# Side-chain swaps in a minibinder against a Geomonas response regulator

The target is a response regulator transcription factor from Geomonas.

Target sequence: MQTTKIILADDHTLIRQCIGAILEKTPGVEVVAEAATGMEAVRLACELQPDLVLMDLVMPDGGGIEASRCIVSAFPNVKILILSCHGDARSVRQALDVGARGFLVKSCDAQELLHAINAVAEDGLYLSPVLSEVLGIDLPTGRMEKSPLSQREEEVLTLIASGKTSREVAALLEISPKTVETHRMHIMKKINLTSIAGLTKYAIRQGLLPLD

Starting binder sequence: SIEMVIRMIERWMRMLERRIRRIERELREAIERGESVPYQMAVRRRLAETQGQWRTARSMRRQLKEIYAAEQ

Backbone model:
């Protein structure tokens, strides 16, 4: 019988109380401390050396990303599972970049939370299935899927996904607007997507567009 | 008690619902006035975050009610 020792770091008192109550009823998990700020989470991780920190993404003193960077850098045996009320490509990439081993949406049920805790505590990588699928992240490596697009097509896609008009893309790449539209048609055909939202998600997934 | 926490979550959900309506109104007005794209996107992000908080509260309420019922 091995109990996973957890620090719960969340600046919202009611959310922290709710997660705590849920975890208290979960076999194999023990909340050994609670933190309301990133600095407090770092301090407690140093003092208590937990197996895992459940780290809220947004907290007053610079957020969970920076606290996670500090903890991973100083205490590599302490694992980080990021919690957020919603997930987007920027947040997930930031979490992975600082060495967090998981990203979970807080609206999950207790079964998913326990599964994520166990996976991350065992040095695995966990992302909610919807986020992993939509973002195209290769869970073992955290890398985007390879692009079937040419280098020029990737340049055009990146600019379109960043909000540039065809005219702006044409000016930036020093080609005609007609040529830009031809590239757009080829891109849509190659990746079988027909909407700007789909193209943007694809560009982020392939690593062509930064999270911010 | 769990029952007290559930009532606090329900109050929080009502507050979030009012906040969501305010942000939705702010977004509609920003679009109507032609505010910059970065401004509109910032409002959309705040809306999404608040909606996420509401969904989180709803899920926690459900889970706590299940725990409470199992303990009866």
């Amino acid at each position: 019988m091995q109990t996973t020792k957890i620090i719960l770091a969340d600046d919202h008192t009611l959310i922290r109380q709710c997660i705590g109550a849920i975890l208290e009823k979960t076999p194999g998990v023990e909340v050994v401390a609670e933190a309301a700020t990133g600095m407090e989470a770092v301090r407690l991780a140093c003092e208590l050396q937990p197996d895992l920190v459940l780290m809220d993404l947004v907290m007053p003193d610079g957020g969970g990303i920076e606290a996670s960077r500090c903890i991973v850098s100083a205490f590599p045996n302490v694992k980080i599972l990021i919690l957020s009320c919603h997930g987007d490509a920027r947040s997930v990439r930031q979490a992975l970049d600082v060495g967090a081993r998981g990203f979970l949406v807080k609206s999950c049920d207790a079964q998913e939370l326990l599964h994520a805790i166990n996976a991350v505590a065992e040095d695995g990588l966990y992302l909610s299935p919807v986020l992993s699928e939509v973002l195209g992240i290769d869970l073992p490596t955290g890398r985007m899927e390879k692009s079937p697009l040419s280098q020029r097509e990737e340049e055009v896609l990146t600019l379109i996904a960043s909000g540039k008009t065809s005219r702006e893309v044409a000016a930036l790449l020093e080609i005609s607007p007609k040529t830009v539209e031809t590239h757009r048609m080829h891109i849509m055909k190659k990746i079988n997507l027909t909407s700007i939202a789909g193209l943007t998600k694809y560009a982020i997934r392939q690593g062509l567009l930064p999270l911010d | 008690s769990i029952e007290m926490v559930i009532r606090m979550i329900e109050r929080w959900m009502r507050m979030l619902e009012r906040r969501i309506r305010r942000i939705e109104r702010e977004l509609r007005e920003a679009i109507e006035r032609g505010e910059s794209v970065p401004y509109q996107m910032a409002v959309r992000r705040r809306l999404a975050e608040t909606q996420g908080q509401w969904r989180t509260a709803r899920s926690m309420r459900r889970q706590l009610k299940e725990i409470y019922a199992a303990e009866q």

Every structure here is a prediction, and every binding outcome is inferred from those structures rather than measured.

## 1. Leucine in place of Thr56

With leucine in place of Thr56, on the binder's second helix, predicted binding is reduced relative to the starting design, which serves as the parent. The threonine rests against target loop residues Cys85 and Lys106, whereas the variant cannot be placed on the target with confidence. Leucine is longer and has no hydroxyl, so it may fit poorly against these loops. Thr56 stays.

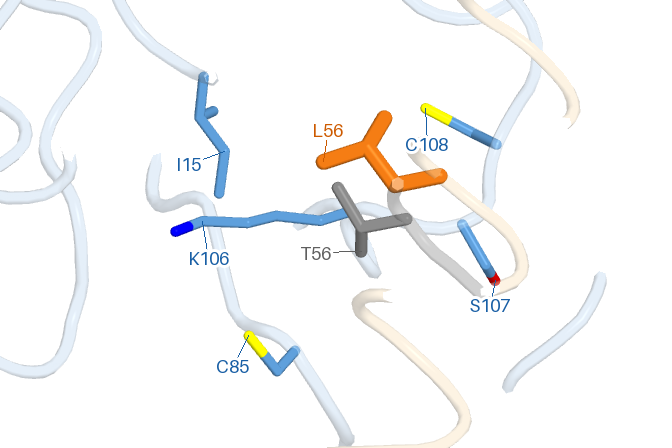
Leucine in place of Thr56 near target Cys85 and Lys106, with the old side chain in gray, the new one in orange and target residues in blue. Here and below, any dashes link polar atoms that lie close in one sampled model; the text goes by what most predictions agree on, which may be fewer bonds.

## 2. Valine in place of Gly52

Valine in place of Gly52, one turn earlier on the same helix, has a negative predicted effect. The glycine only grazes target Cys85, and with valine no reliable binding arrangement emerges. A plausible reading is that the helix passes too close to the target here to accommodate a branched side chain. The parent keeps its glycine.

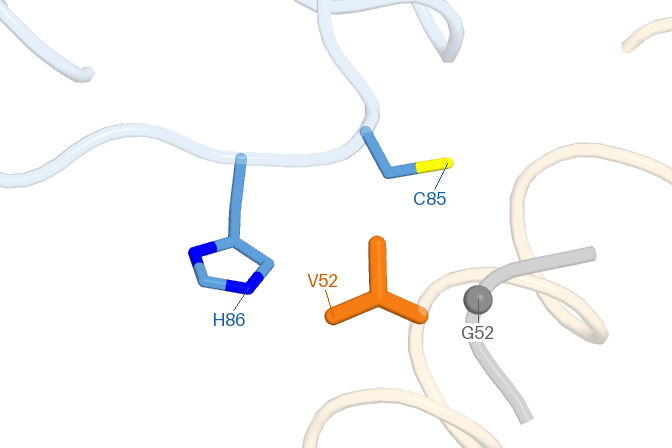
Valine in place of Gly52, beside target Cys85 and His86.

## 3. Aspartate in place of Glu49

Aspartate in place of Glu49, on the second helix, leaves predicted binding essentially unchanged. Either side chain lies against target loop residue His86. The swap preserves the negative charge while removing a methylene, so this contact does not seem to depend on exact reach. The parent stays as it is.

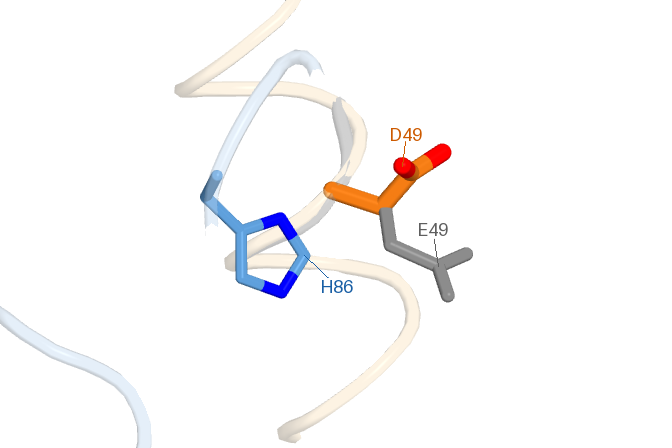
Aspartate in place of Glu49 next to target His86, with the old binder laid onto the new pose.

## 4. Methionine in place of Gln63

This variant has methionine in place of Gln63 on the second helix, and predicted binding is about the same. Glutamine contacts target Ile22 and Asp109 and hydrogen-bonds to the backbone of target Cys108 and Ala110. Methionine gives up those bonds but lies against Ile22, Asp109 and Ala110. Its flexible, nonpolar chain may make up the difference through packing. The swap is not carried forward.

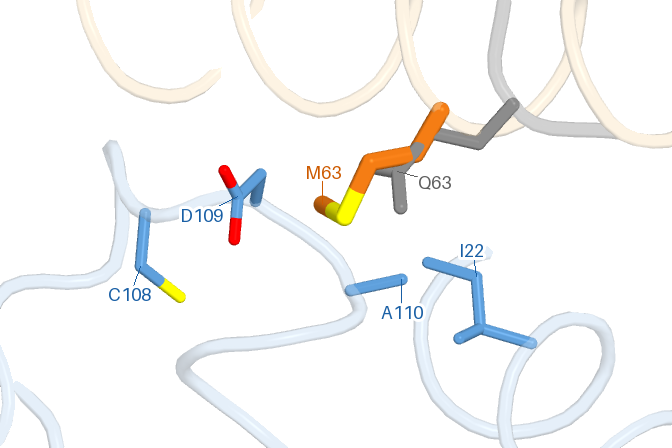
Methionine in place of Gln63, among target Ile22, Cys108, Asp109 and Ala110.

## 5. Leucine in place of Gln63

For leucine in place of Gln63, the predicted effect is negative. Where glutamine bridges target Ile22 and the backbone of the neighboring loop, the leucine variant yields no trustworthy complex. Missing hydrogen bonds are unlikely to be the whole reason, since methionine lacks them too. Leucine's shorter, branched shape may be unable to supply the compensating packing. Gln63 is retained.

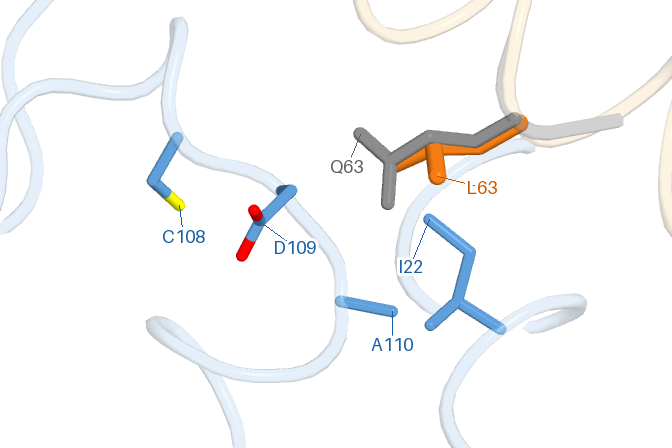
Leucine in place of Gln63, shown with target Ile22, Cys108, Asp109 and Ala110.

## 6. Isoleucine in place of Gln53

Putting isoleucine in place of Gln53, on the second helix, reduces predicted binding. Glutamine sits against target Cys85, but the variant's position on the target is too uncertain to assign new contacts. Isoleucine branches right next to the backbone and is nonpolar, and either feature could suit this loop less than a flexible amide does. The swap is dropped.

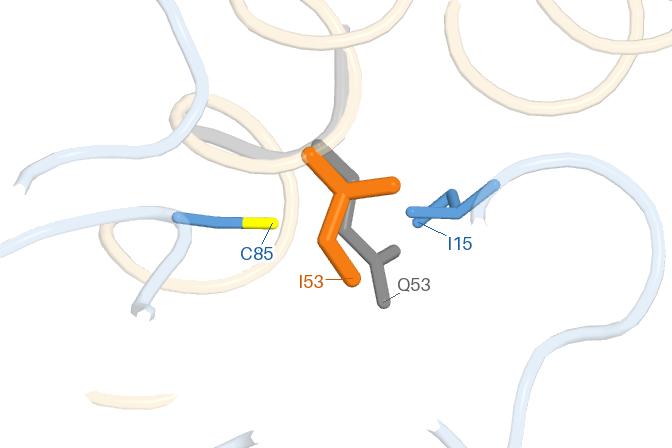
Isoleucine in place of Gln53 near target Ile15 and Cys85, with the variant laid onto the earlier design's pose.

## 7. Glycine in place of Ala48

With glycine in place of Ala48, on the second helix, the predicted effect is negative. Alanine makes only glancing contact with target His86, yet the variant has no dependable docked position. So small a contact hardly explains the result. Glycine's backbone freedom may instead loosen the helix that presents much of the interface. Ala48 remains.

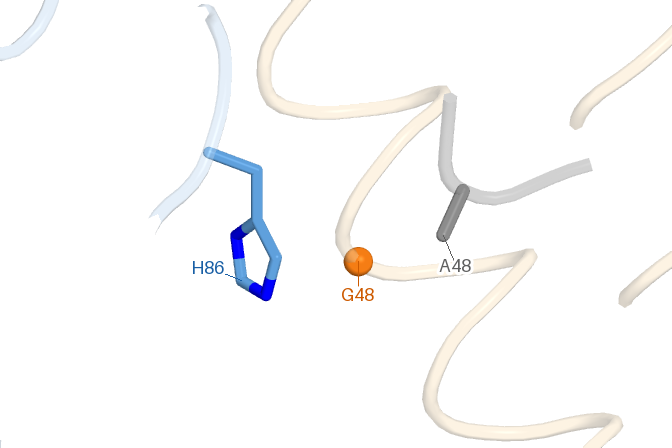
Glycine in place of Ala48, near target His86.

## 8. Tyrosine in place of Trp12

Tyrosine in place of Trp12, on the binder's first helix, greatly improves predicted binding. Tryptophan leans on target His12, Leu14 and Ile15. Tyrosine keeps the packing with His12 and Leu14 and adds a hydrogen bond to that histidine. A smaller aromatic ring with a hydroxyl appears well matched to a spot where a polar loop residue adjoins a hydrophobic helix face. This variant becomes the parent.

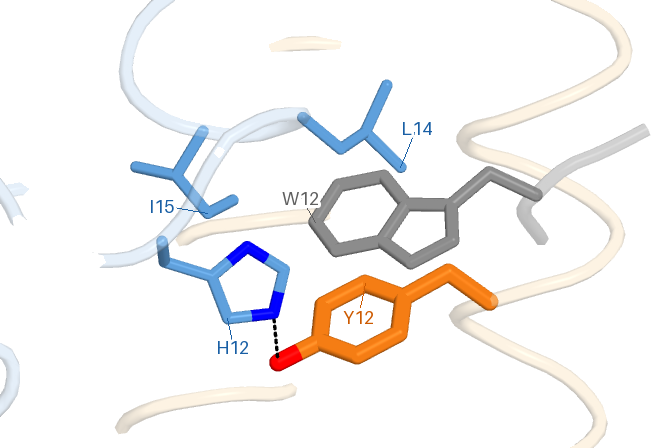
Tyrosine in place of Trp12, facing target His12, Leu14 and Ile15.

## 9. Leucine in place of Tyr68

With leucine in place of Tyr68, near the end of the second helix, predicted binding is sharply reduced. Neither residue makes a lasting contact with the target, so the interface contacts do not explain the loss. The tyrosine might support the binder's own fold, though that is conjecture. The parent keeps Tyr68.

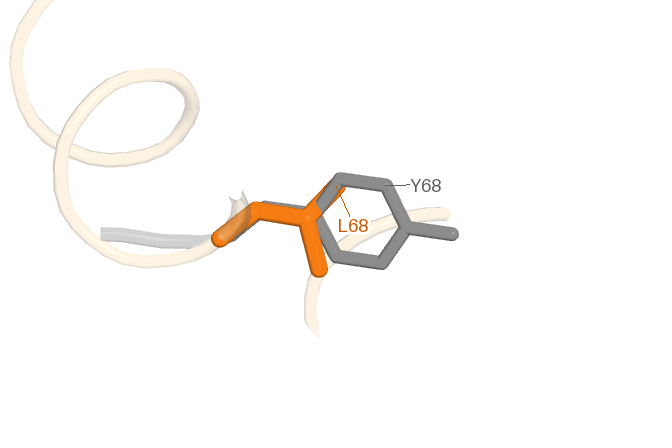
Leucine in place of Tyr68, with no target residue close enough to be drawn.

## 10. Leucine in place of Ala48

Leucine in place of Ala48 has a negative predicted effect. Alanine just brushes target His86, while leucine reaches target Pro210. Elsewhere, binder Met41 loses its contact with target Thr158. The branched side chain may nudge this part of the helix out of position, costing more than the new contact provides. The swap is set aside.

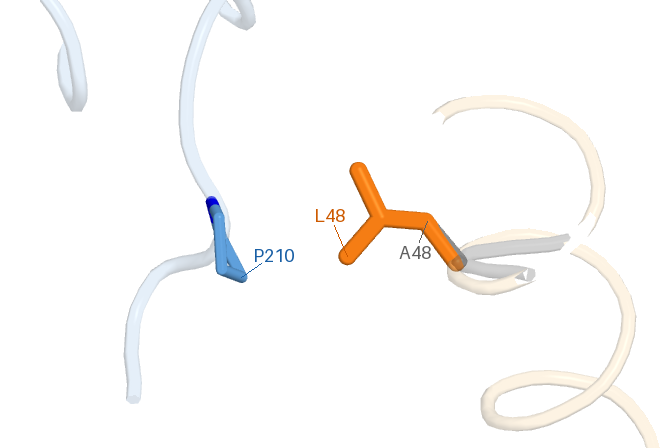
Leucine in place of Ala48 beside target Pro210, with the old binder laid onto the new pose.

## 11. Tyrosine in place of Gln53

For tyrosine in place of Gln53, the predicted effect is strongly negative. The parent's glutamine meets target Cys85, and the variant has no convincing placement on the target. The large, rigid ring may crowd this loop. Taken with the isoleucine result, this suggests a preference for a slender, flexible, polar side chain, and Gln53 stays.

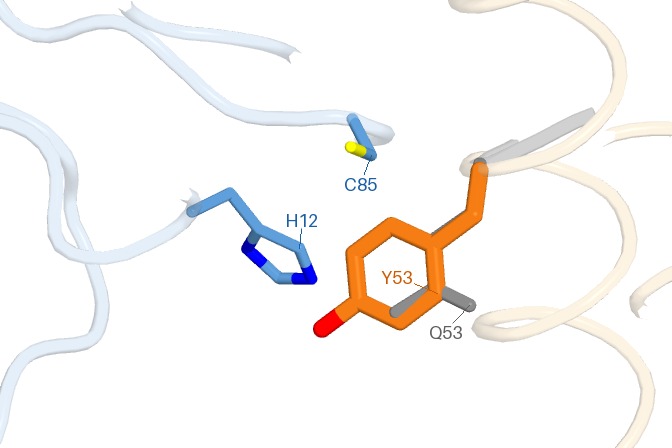
Tyrosine in place of Gln53, near target His12 and Cys85.

## 12. Lysine in place of Arg62

Lysine in place of Arg62, on the second helix, reduces predicted binding. Both are positively charged and neither engages the target consistently, so the contacts offer no explanation. Arginine's broader hydrogen-bonding group or somewhat greater helix preference could matter within the binder. The arginine is kept.

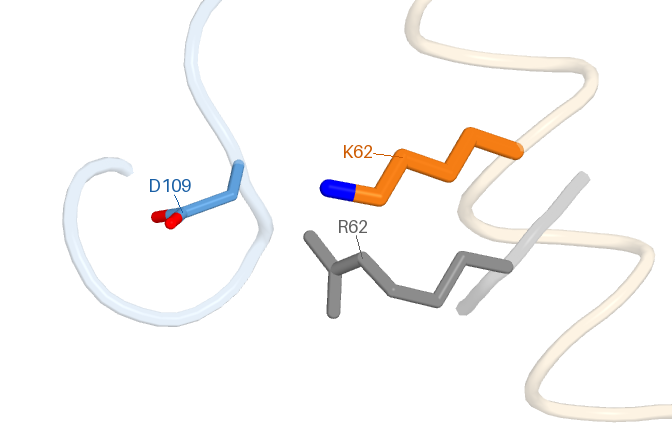
Lysine in place of Arg62, shown with target Asp109.

## 13. Leucine in place of Ile9

With leucine in place of Ile9, on the first helix, predicted binding is improved. In the current parent, isoleucine contacts only target Leu14, while leucine covers Leu14 and Cys18, a turn apart on the target helix. A salt bridge also appears between binder Arg55 and target Asp212. Moving the branch point outward may fit this hydrophobic face better, although the distant salt bridge could contribute. The variant, carrying Leu9 and Tyr12, is the new parent.

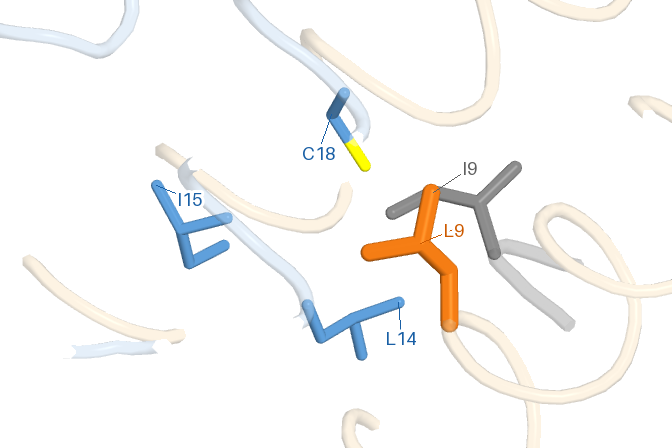
Leucine in place of Ile9, facing target Leu14, Ile15 and Cys18.

## 14. Leucine in place of Met60

Leucine in place of Met60, on the second helix, has a roughly neutral predicted effect. Methionine nestles against target Ile15, Cys18 and Ile19, and leucine holds on to Ile15 and Cys18 without reaching Ile19. This hydrophobic patch seems to accept either of these similarly sized nonpolar side chains. Met60 remains in the parent.

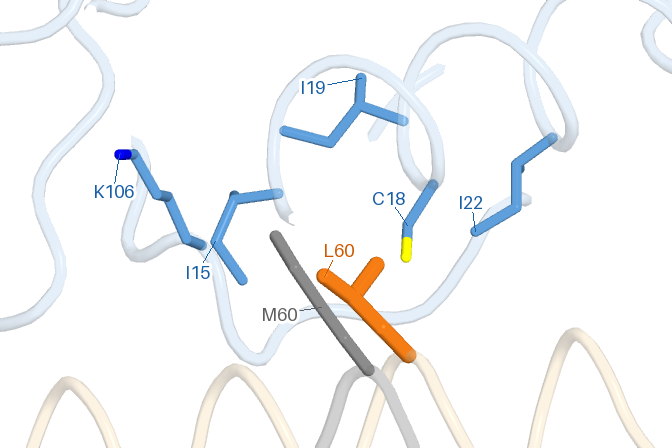
Leucine in place of Met60, among target Ile15, Cys18, Ile19, Ile22 and Lys106.

## 15. Methionine in place of Gln63, on the current parent

Methionine in place of Gln63, now alongside Leu9 and Tyr12, reduces predicted binding. As before, it contacts target Ile22, Asp109 and Ala110 without glutamine's backbone hydrogen bonds. This time binder Ser59 also loses its hydrogen bonds to the backbone of target Ser107 and Cys108, and binder Arg55 loses its salt bridge to target Asp212.

In this parent, glutamine may help hold a wider polar network in position, and it is retained. A swap that is neutral in one background can be costly in another.

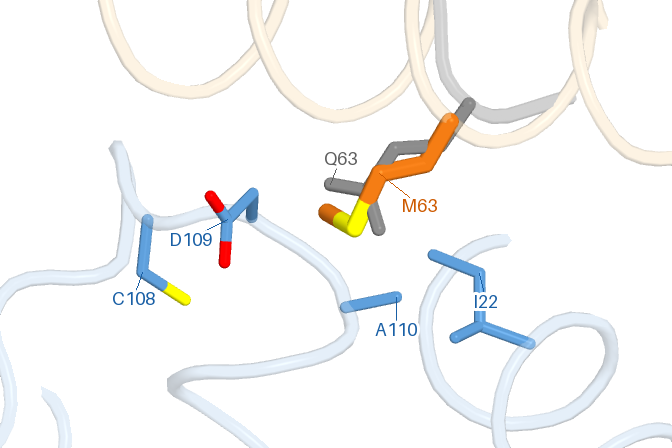
Methionine in place of Gln63, with target Ile22, Cys108, Asp109 and Ala110.

## 16. Lysine in place of Val5

For lysine in place of Val5, early in the first helix, the predicted effect is positive. Valine only skims target Leu14, Gln17 and Cys18, whereas lysine settles against Gln17 and Cys18. Binder Tyr12 meanwhile loses its contact with target Leu14. The lysine shows no salt bridge to the target, so the gain may come from the reach of its long hydrocarbon stem. Lys5 joins Leu9 and Tyr12 in the parent.

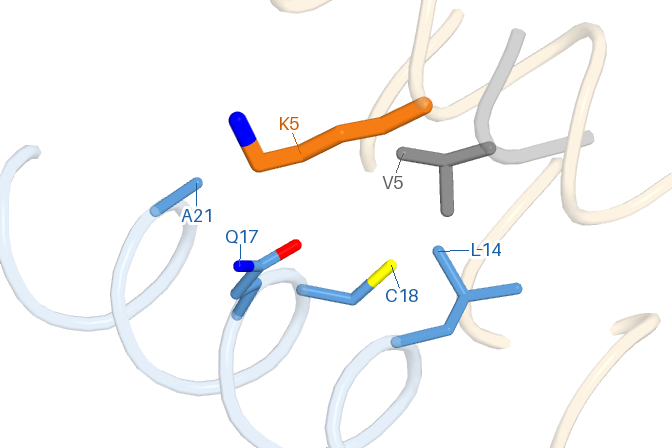
Lysine in place of Val5, near target Leu14, Gln17, Cys18 and Ala21.

## 17. Methionine in place of Ala48

With methionine in place of Ala48, predicted binding is effectively unchanged. Alanine scarcely reaches target His86, while methionine rests against both His86 and Pro210 of the target. Its unbranched chain may adapt where leucine's does not, although those swaps are made in different parents. The added contact brings no clear benefit, so Ala48 stays.

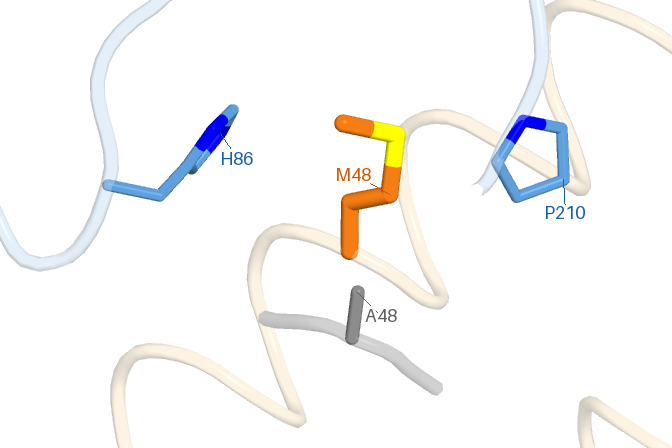
Methionine in place of Ala48, beside target His86 and Pro210.

## The resulting design

The best design overall is variant 16, whose predicted binding is greatly improved over the start. It carries lysine in place of Val5, leucine in place of Ile9 and tyrosine in place of Trp12, all on the first helix, and its interface is modelled with confidence.

Final binder sequence: SIEMKIRMLERYMRMLERRIRRIERELREAIERGESVPYQMAVRRRLAETQGQWRTARSMRRQLKEIYAAEQ

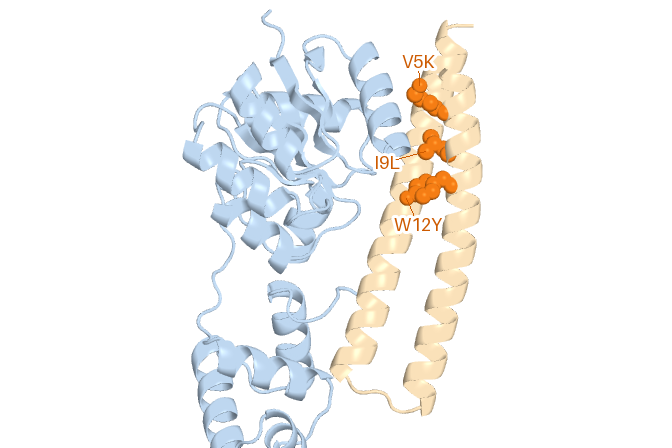
The whole final complex, with the target in pale blue, the binder in pale orange and the side chains that differ from the start as orange spheres.

## What this target wants from a binder

The predictions favor nonpolar coverage of the target helix face from Leu14 to Ile22, supplied by binder Met8, Leu9, Met60, Leu64 and Ile67. Leucine is preferred to isoleucine at binder position 9, while methionine and leucine serve about equally at 60. At the edges of this patch, they favor side chains that mix packing surface with polarity: lysine at 5, reaching target Gln17 and Cys18, and above all tyrosine at 12, hydrogen-bonded to target His12.

Along the target loops, the models favor small or slender polar residues. Binder Ser59 and Gln63 hydrogen-bond to the target backbone between Ser107 and Ala110, while binder Gln53 and Thr56 fit against target Cys85. Farther out, binder Met41 meets target Thr158 and Leu209, and binder Glu71 forms a salt bridge with target Lys25, though no variant tests either position.

The predictions argue against added bulk or branching near target Cys85, as with valine at binder position 52, isoleucine or tyrosine at 53, and leucine at 56. Nonpolar replacements for Gln63 are neutral at best. Alanine suffices at 48, where methionine is tolerated but glycine and leucine are disfavored. The predictions also favor keeping binder Arg62 and especially Tyr68, even though neither has a persistent contact with the target.